The target was coiled-coil domain-containing protein 84 from Engystomops pustulosus.

Target sequence: MVVYECAVCRRTVFSGRRKHVYEKGHQQKLAGVLRAFGDKVAAARKMIKGAAVVRYDPLEHEQKFWCYCCEEEVIKHTSDGDITVMYGGMLQHLCRPEHIKAVSKYWWTHQAEGKLKPQFILTQADYERFKSSVTKALDNYEETENVLIKQIASQIRETEESRMEMLKAVLEPETPITGEDEEVWSNGELIPDSVTSLADSEKPGPSHWPSLPNEVSVLSEASPLTFIGQQVSDQGNVHTGEKLISGKN

Starting minibinder sequence: SESLIRALKKAMGYIEKGIGALRQIEERSEAGKITELEFSNFLTDAMFNFASAIRTLKLESIRQKVLG

All structures and outcomes described here were computed predictions, and none had been tested experimentally.

The first trial, M47I, replaced a methionine on the binder's second helix that only grazed target F227. Predicted affinity was about the same, and the starting design remained the current lead. The isoleucine settled against target I228 in a shifted pose, without evident benefit.

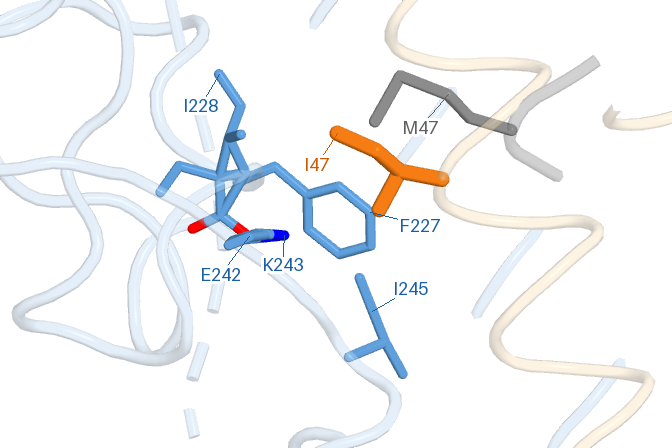
M47I near target F227 and I228, with the old side chain in gray, the new one in orange and target residues in blue. Dashes in these pictures mark polar contacts in a single prediction; the text follows the consensus of the predictions, so the two can differ.

R55W replaced an arginine that lay against target E145 and formed a salt bridge with it. The replacement was predicted to be tolerated, but was not kept. Tryptophan reached target I83 and Y141 instead, perhaps trading the charge pair for packing of similar worth.

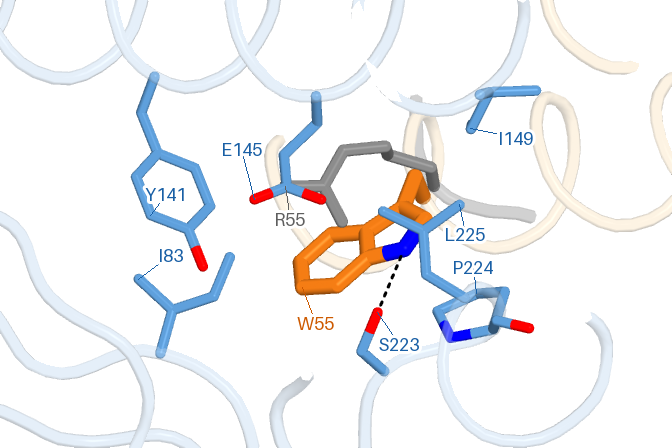
R55W beside target I83, Y141 and E145.

In I62V+R63Q+K65R, the original isoleucine touched target T78, S79 and L138, the arginine met target L138 and paired with D139, and the lysine contacted target T78 and the S79 backbone. Predicted binding hardly moved, and the lead stood. Valine turned to target D80 and I83, glutamine hydrogen-bonded to target T135, and the new arginine preserved the lysine's contacts. The bridge to D139 seemed dispensable in this combination.

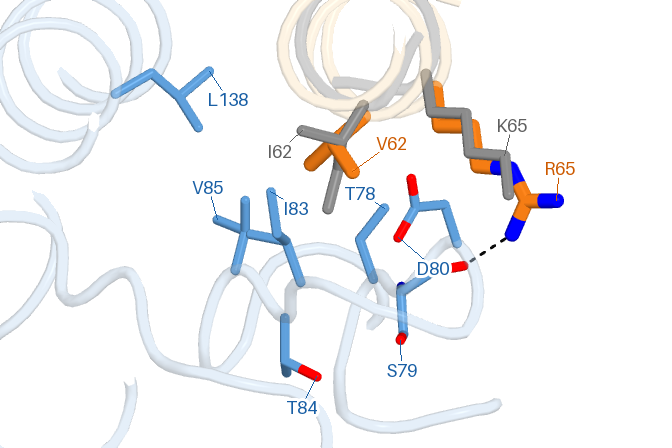
I62V and K65R among target T78, S79, D80 and I83.

R55N returned to the arginine paired with target E145. This variant was predicted to bind more tightly and became the current lead. Asparagine still touched E145 and added a hydrogen bond to target N146, while binder L59 and L67 gained contacts with target L138 and V134, respectively. A shorter side chain may have let this stretch of helix sit more snugly.

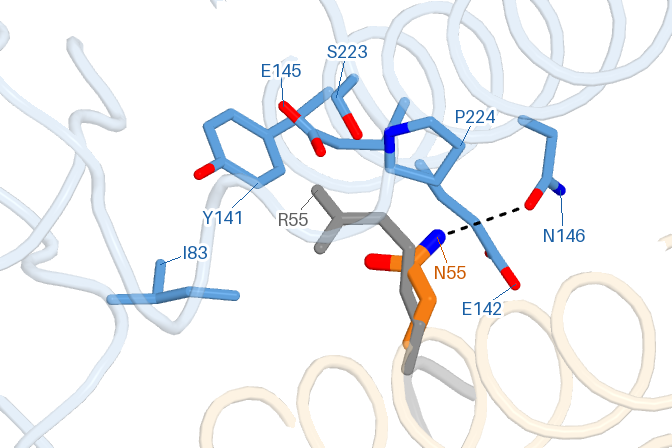
R55N with target E145 and N146.

L37V shortened a leucine that rested on target E160, E161 and M164. Predicted affinity decreased, so the leucine stayed. Valine retained only the M164 contact, probably because it lacked the reach to cover the nonpolar stems of the glutamates.

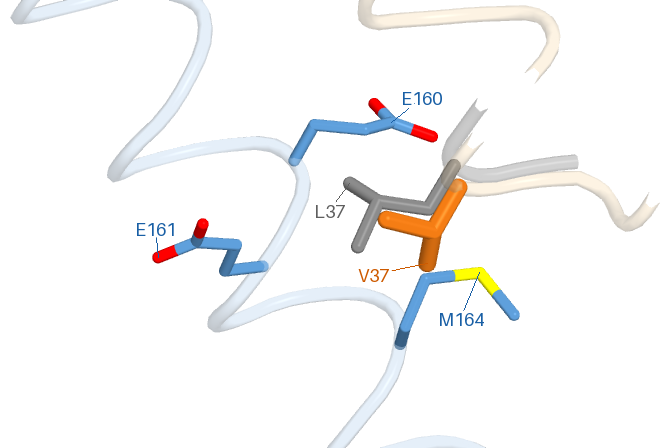
L37V facing target E160, E161 and M164.

S52L replaced a serine that just brushed target N146 and I149. It was predicted to strengthen binding greatly and joined R55N in the current lead. Leucine lay against target N146, I149 and K150. Nearby, binder A51 reached I149 and binder N55 hydrogen-bonded to the backbone of target E142. The likely explanation was that leucine filled an underused space, burying nonpolar surface beyond the reach of serine.

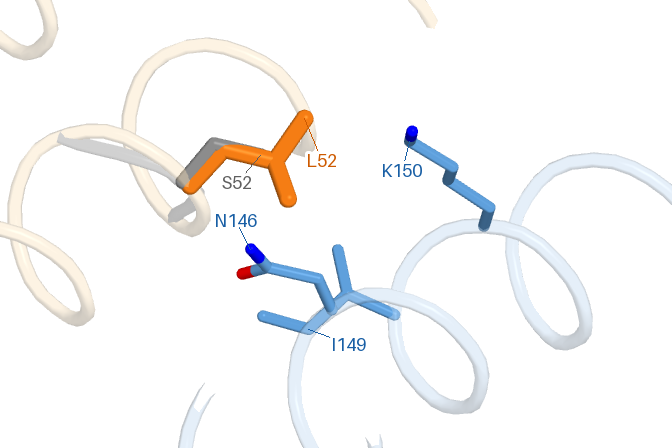
S52L against target N146, I149 and K150.

L59F enlarged a leucine surrounded by target I83, L138, Y141 and E142. The predicted effect was neutral, leaving the lead unchanged. The ring kept those neighbors and added target E145, but the salt bridge from binder K10 to target E142 and the backbone hydrogen bond made by binder N55 disappeared, possibly canceling any gain.

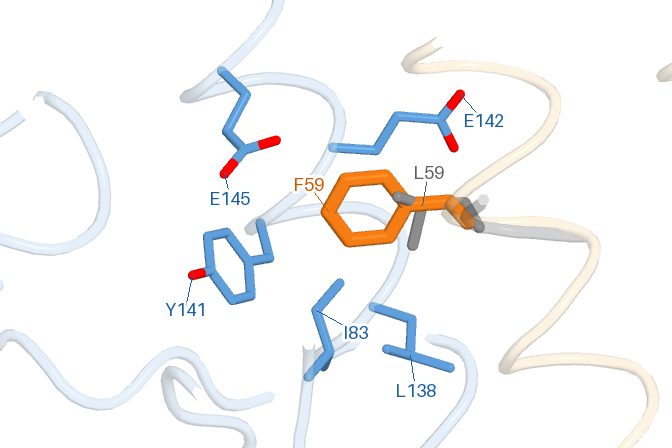
L59F among target I83, L138, Y141, E142 and E145.

R63Y replaced an arginine that, in the current lead, formed salt bridges with target D139 and E142. The variant was predicted to bind far more weakly and was dropped. Tyrosine leaned on target L138, the pose moved, and binder L52 lost its contact with target K150. Because glutamine had been tolerated here in an earlier combination, lost charge was probably not the whole explanation, and the bulky ring may also have unseated the helix.

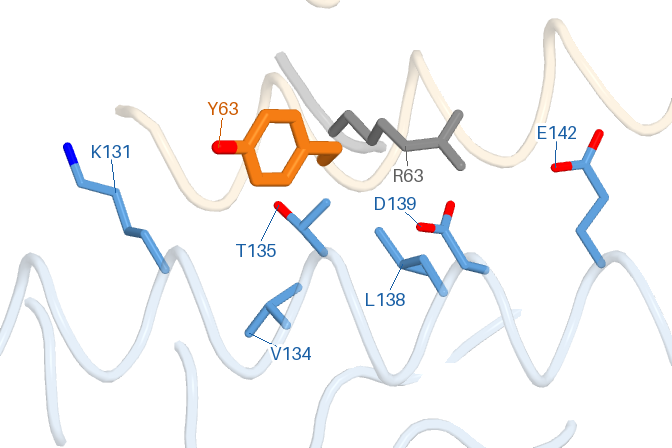
R63Y near target L138, D139 and E142.

F48E+L59V+S61K changed a phenylalanine lying across target I149, I152, A153 and I156, the leucine among target I83, L138, Y141 and E142, and a serine that skimmed target D80. Predicted affinity increased, and all three replacements entered the current lead. In a shifted pose, binder E48 touched target K150 and A153 and formed a salt bridge with R157. Valine kept the leucine's partners except I83, while binder K61 lay against target D80 and paired with D82. The new charge pairs plausibly outweighed the lost hydrophobic packing, though no replacement could be credited individually.

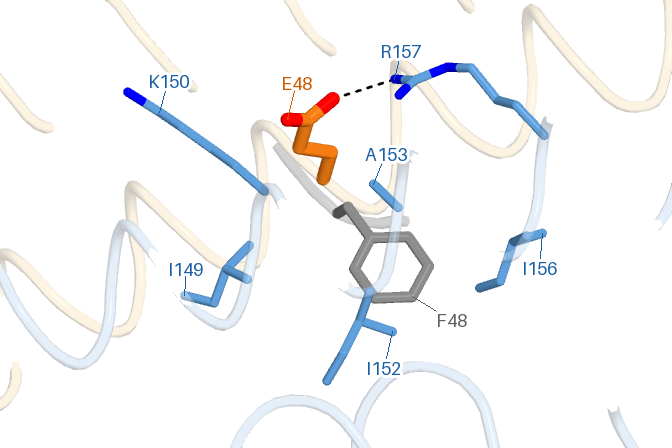
F48E with target I149, K150, A153 and R157.

D45E+M47A+L67V altered an aspartate paired with target R157, a methionine with no consistent partner, and a leucine touching target K131, V134 and T135. The set was predicted to be tolerated and was not carried forward. Glutamate scarcely met R157 and valine kept only V134, whereas alanine contacted target P224, L225 and I228. Gains and losses may have balanced.

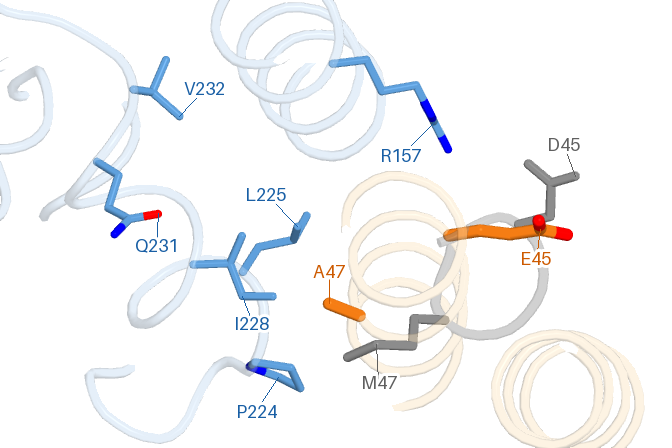
M47A and D45E near target R157, P224, L225 and I228.

T44V exchanged a threonine nestled against target A153, I156 and R157. Predicted affinity held steady, as did the lead. Although the pose moved, the similarly shaped valine touched the same residues, suggesting that the hydroxyl contributed little.

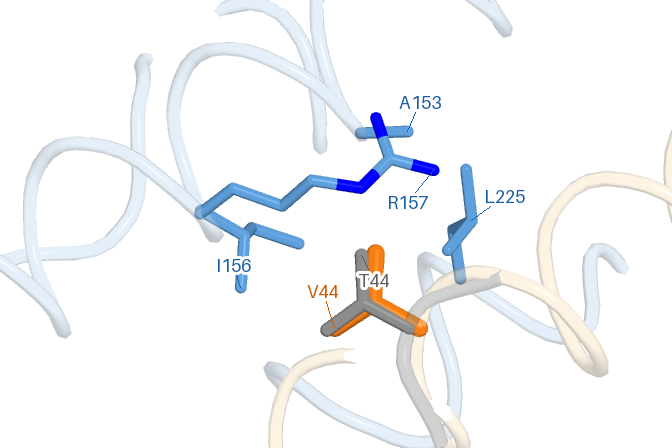
T44V beside target A153, I156 and R157.

K61N replaced the lysine that touched target D80 and paired with D82. Binding was predicted to be much the same, and lysine was retained. Asparagine gave up the salt bridge but hydrogen-bonded to D80, so a neutral polar group appeared adequate beside this acidic loop.

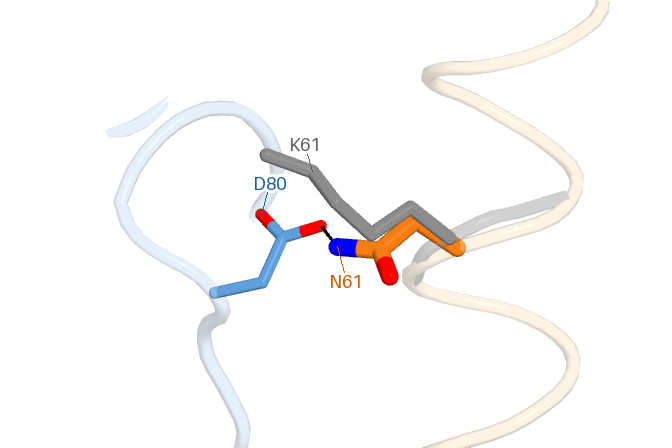
K61N next to target D80, with the old binder laid onto the new pose.

S40H+T44V+M47A involved a serine resting on target E160, the threonine against target A153, I156 and R157, and the unengaged methionine. Predicted affinity showed no real change, and the lead was kept. Histidine maintained the E160 contact and hydrogen-bonded to the I156 backbone, valine exchanged I156 for target I228, and alanine met target P224 and L225. The contacts did not explain why these additions brought no advantage.

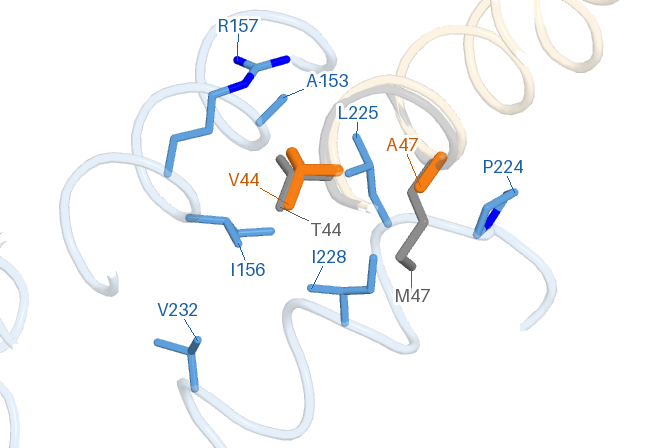
T44V and M47A among target A153, R157, P224, L225 and I228.

Q24E+S40H+T44V changed the same serine by target E160 and threonine by target A153, I156 and R157, along with a first-helix glutamine that had no lasting target contact. This too was predicted to be neutral and was set aside. The pose shifted and histidine again bonded to the I156 backbone, while valine touched A153 and R157. The glutamate found no steady partner and probably mattered little.

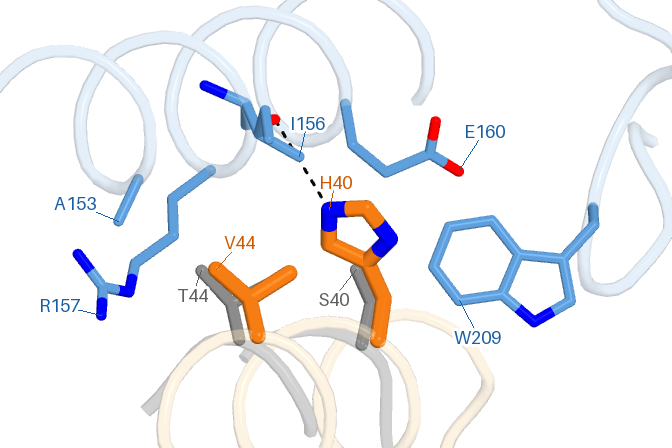
T44V and S40H with target A153, I156, R157 and E160.

S40D+D45T+A51E replaced the serine on target E160, the aspartate bridged to target R157 and an alanine on target I149. The combination was predicted to be tolerated, without displacing the current lead. In an altered pose, binder D40 sat near the like charge of E160, threonine hydrogen-bonded to R157, and glutamate still touched I149. These positions seemed forgiving of charge changes, at least together.

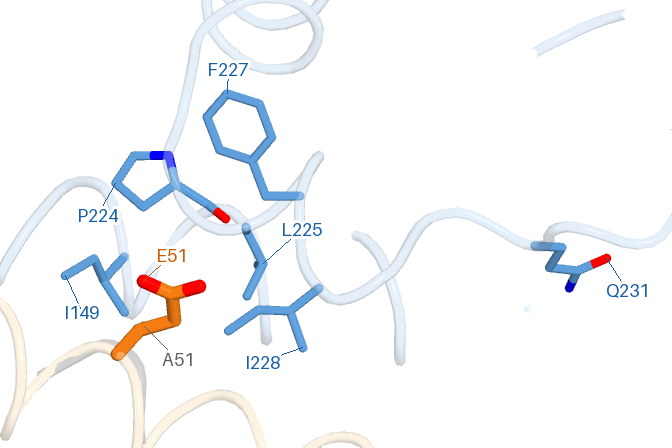
A51E near target I149, P224 and L225.

D45E+N55V+L67V changed the aspartate paired with target R157, the asparagine bonded to target N146 and the E142 backbone, and the leucine on target K131, V134 and T135. Predicted binding was comparable, so the lead stayed. The pose shifted, glutamate only grazed R157, and binder V67 kept just V134. Binder V55 rested on target E142 and E145, while binder T56 gained a hydrogen bond to E142. Compactness may therefore have mattered more at position 55 than asparagine's particular bonds.

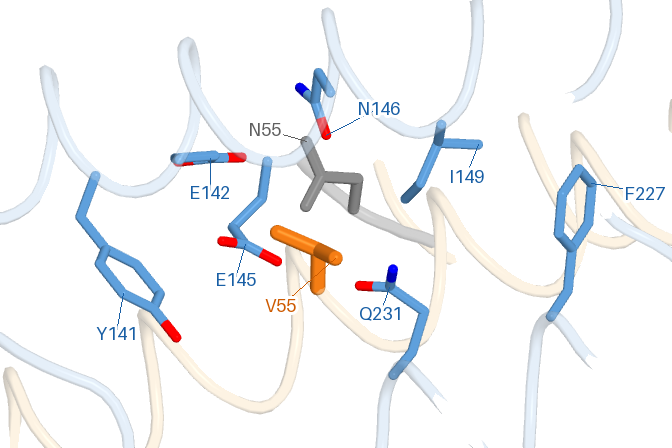
N55V beside target E142, E145 and N146.

S40R lengthened the serine that lay against target E160. Predicted affinity was essentially unchanged, and the replacement was not adopted. Arginine formed a salt bridge with E160 but also approached target R163, so repulsion may have offset the attraction.

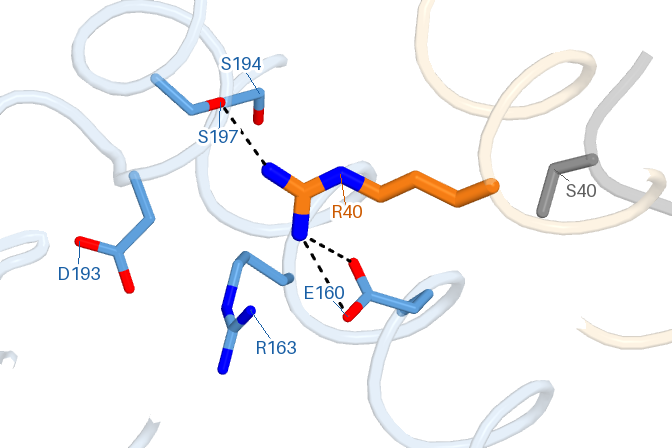
S40R with target E160 and R163.

A51W replaced the alanine touching target I149. It was predicted neither to strengthen nor to weaken binding appreciably, and alanine remained. Tryptophan covered target I149 and I152, suggesting that there was room for bulk here but little reward for it.

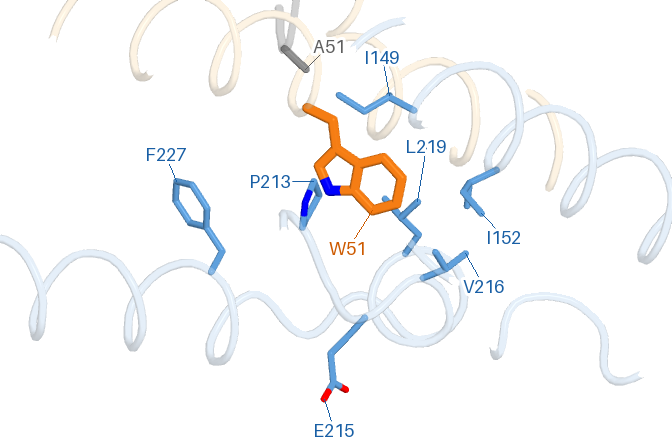
A51W against target I149 and I152.

The best design overall carried F48E+S52L+R55N+L59V+S61K. It was predicted to bind far more tightly than the starting design, with a confidently modelled interface.

Final sequence: SESLIRALKKAMGYIEKGIGALRQIEERSEAGKITELEFSNFLTDAMENFALAINTLKVEKIRQKVLG

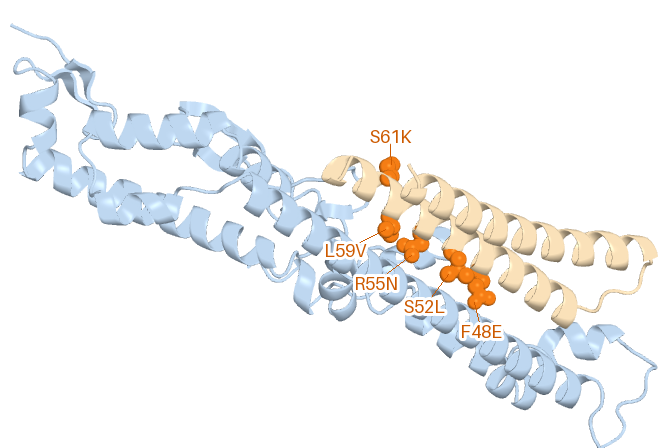
The final complex, with the target in pale blue, the binder in pale orange and side chains that differ from the start as orange spheres.

Taken together, the predictions favored a binder whose second helix ran along the target's helical surface from K131 to M164 and met the target loop around T78 to D82. The clearest preferences were for leucine at binder position 52, covering target N146, I149 and K150, and a compact residue such as asparagine at 55. Leucine was also preferred at 37, against target E160, E161 and M164, and arginine suited 63, beside target D139. Glutamate at 48 facing target R157, valine at 59 and lysine at 61 by the acidic loop were favored as a group, although asparagine served about as well at 61. Binder I62, V66 and L67 supplied nonpolar packing at the helix end, while binder K10, E36, D45 and K58 paired with target E142, R163, R157 and D82, respectively.

The predictions argued against shortening binder position 37 to valine and, most strongly, against tyrosine at 63. Binder positions 40, 44, 45, 47 and 51 accepted every replacement tried, but extra bulk or added contacts there brought no predicted gain in affinity.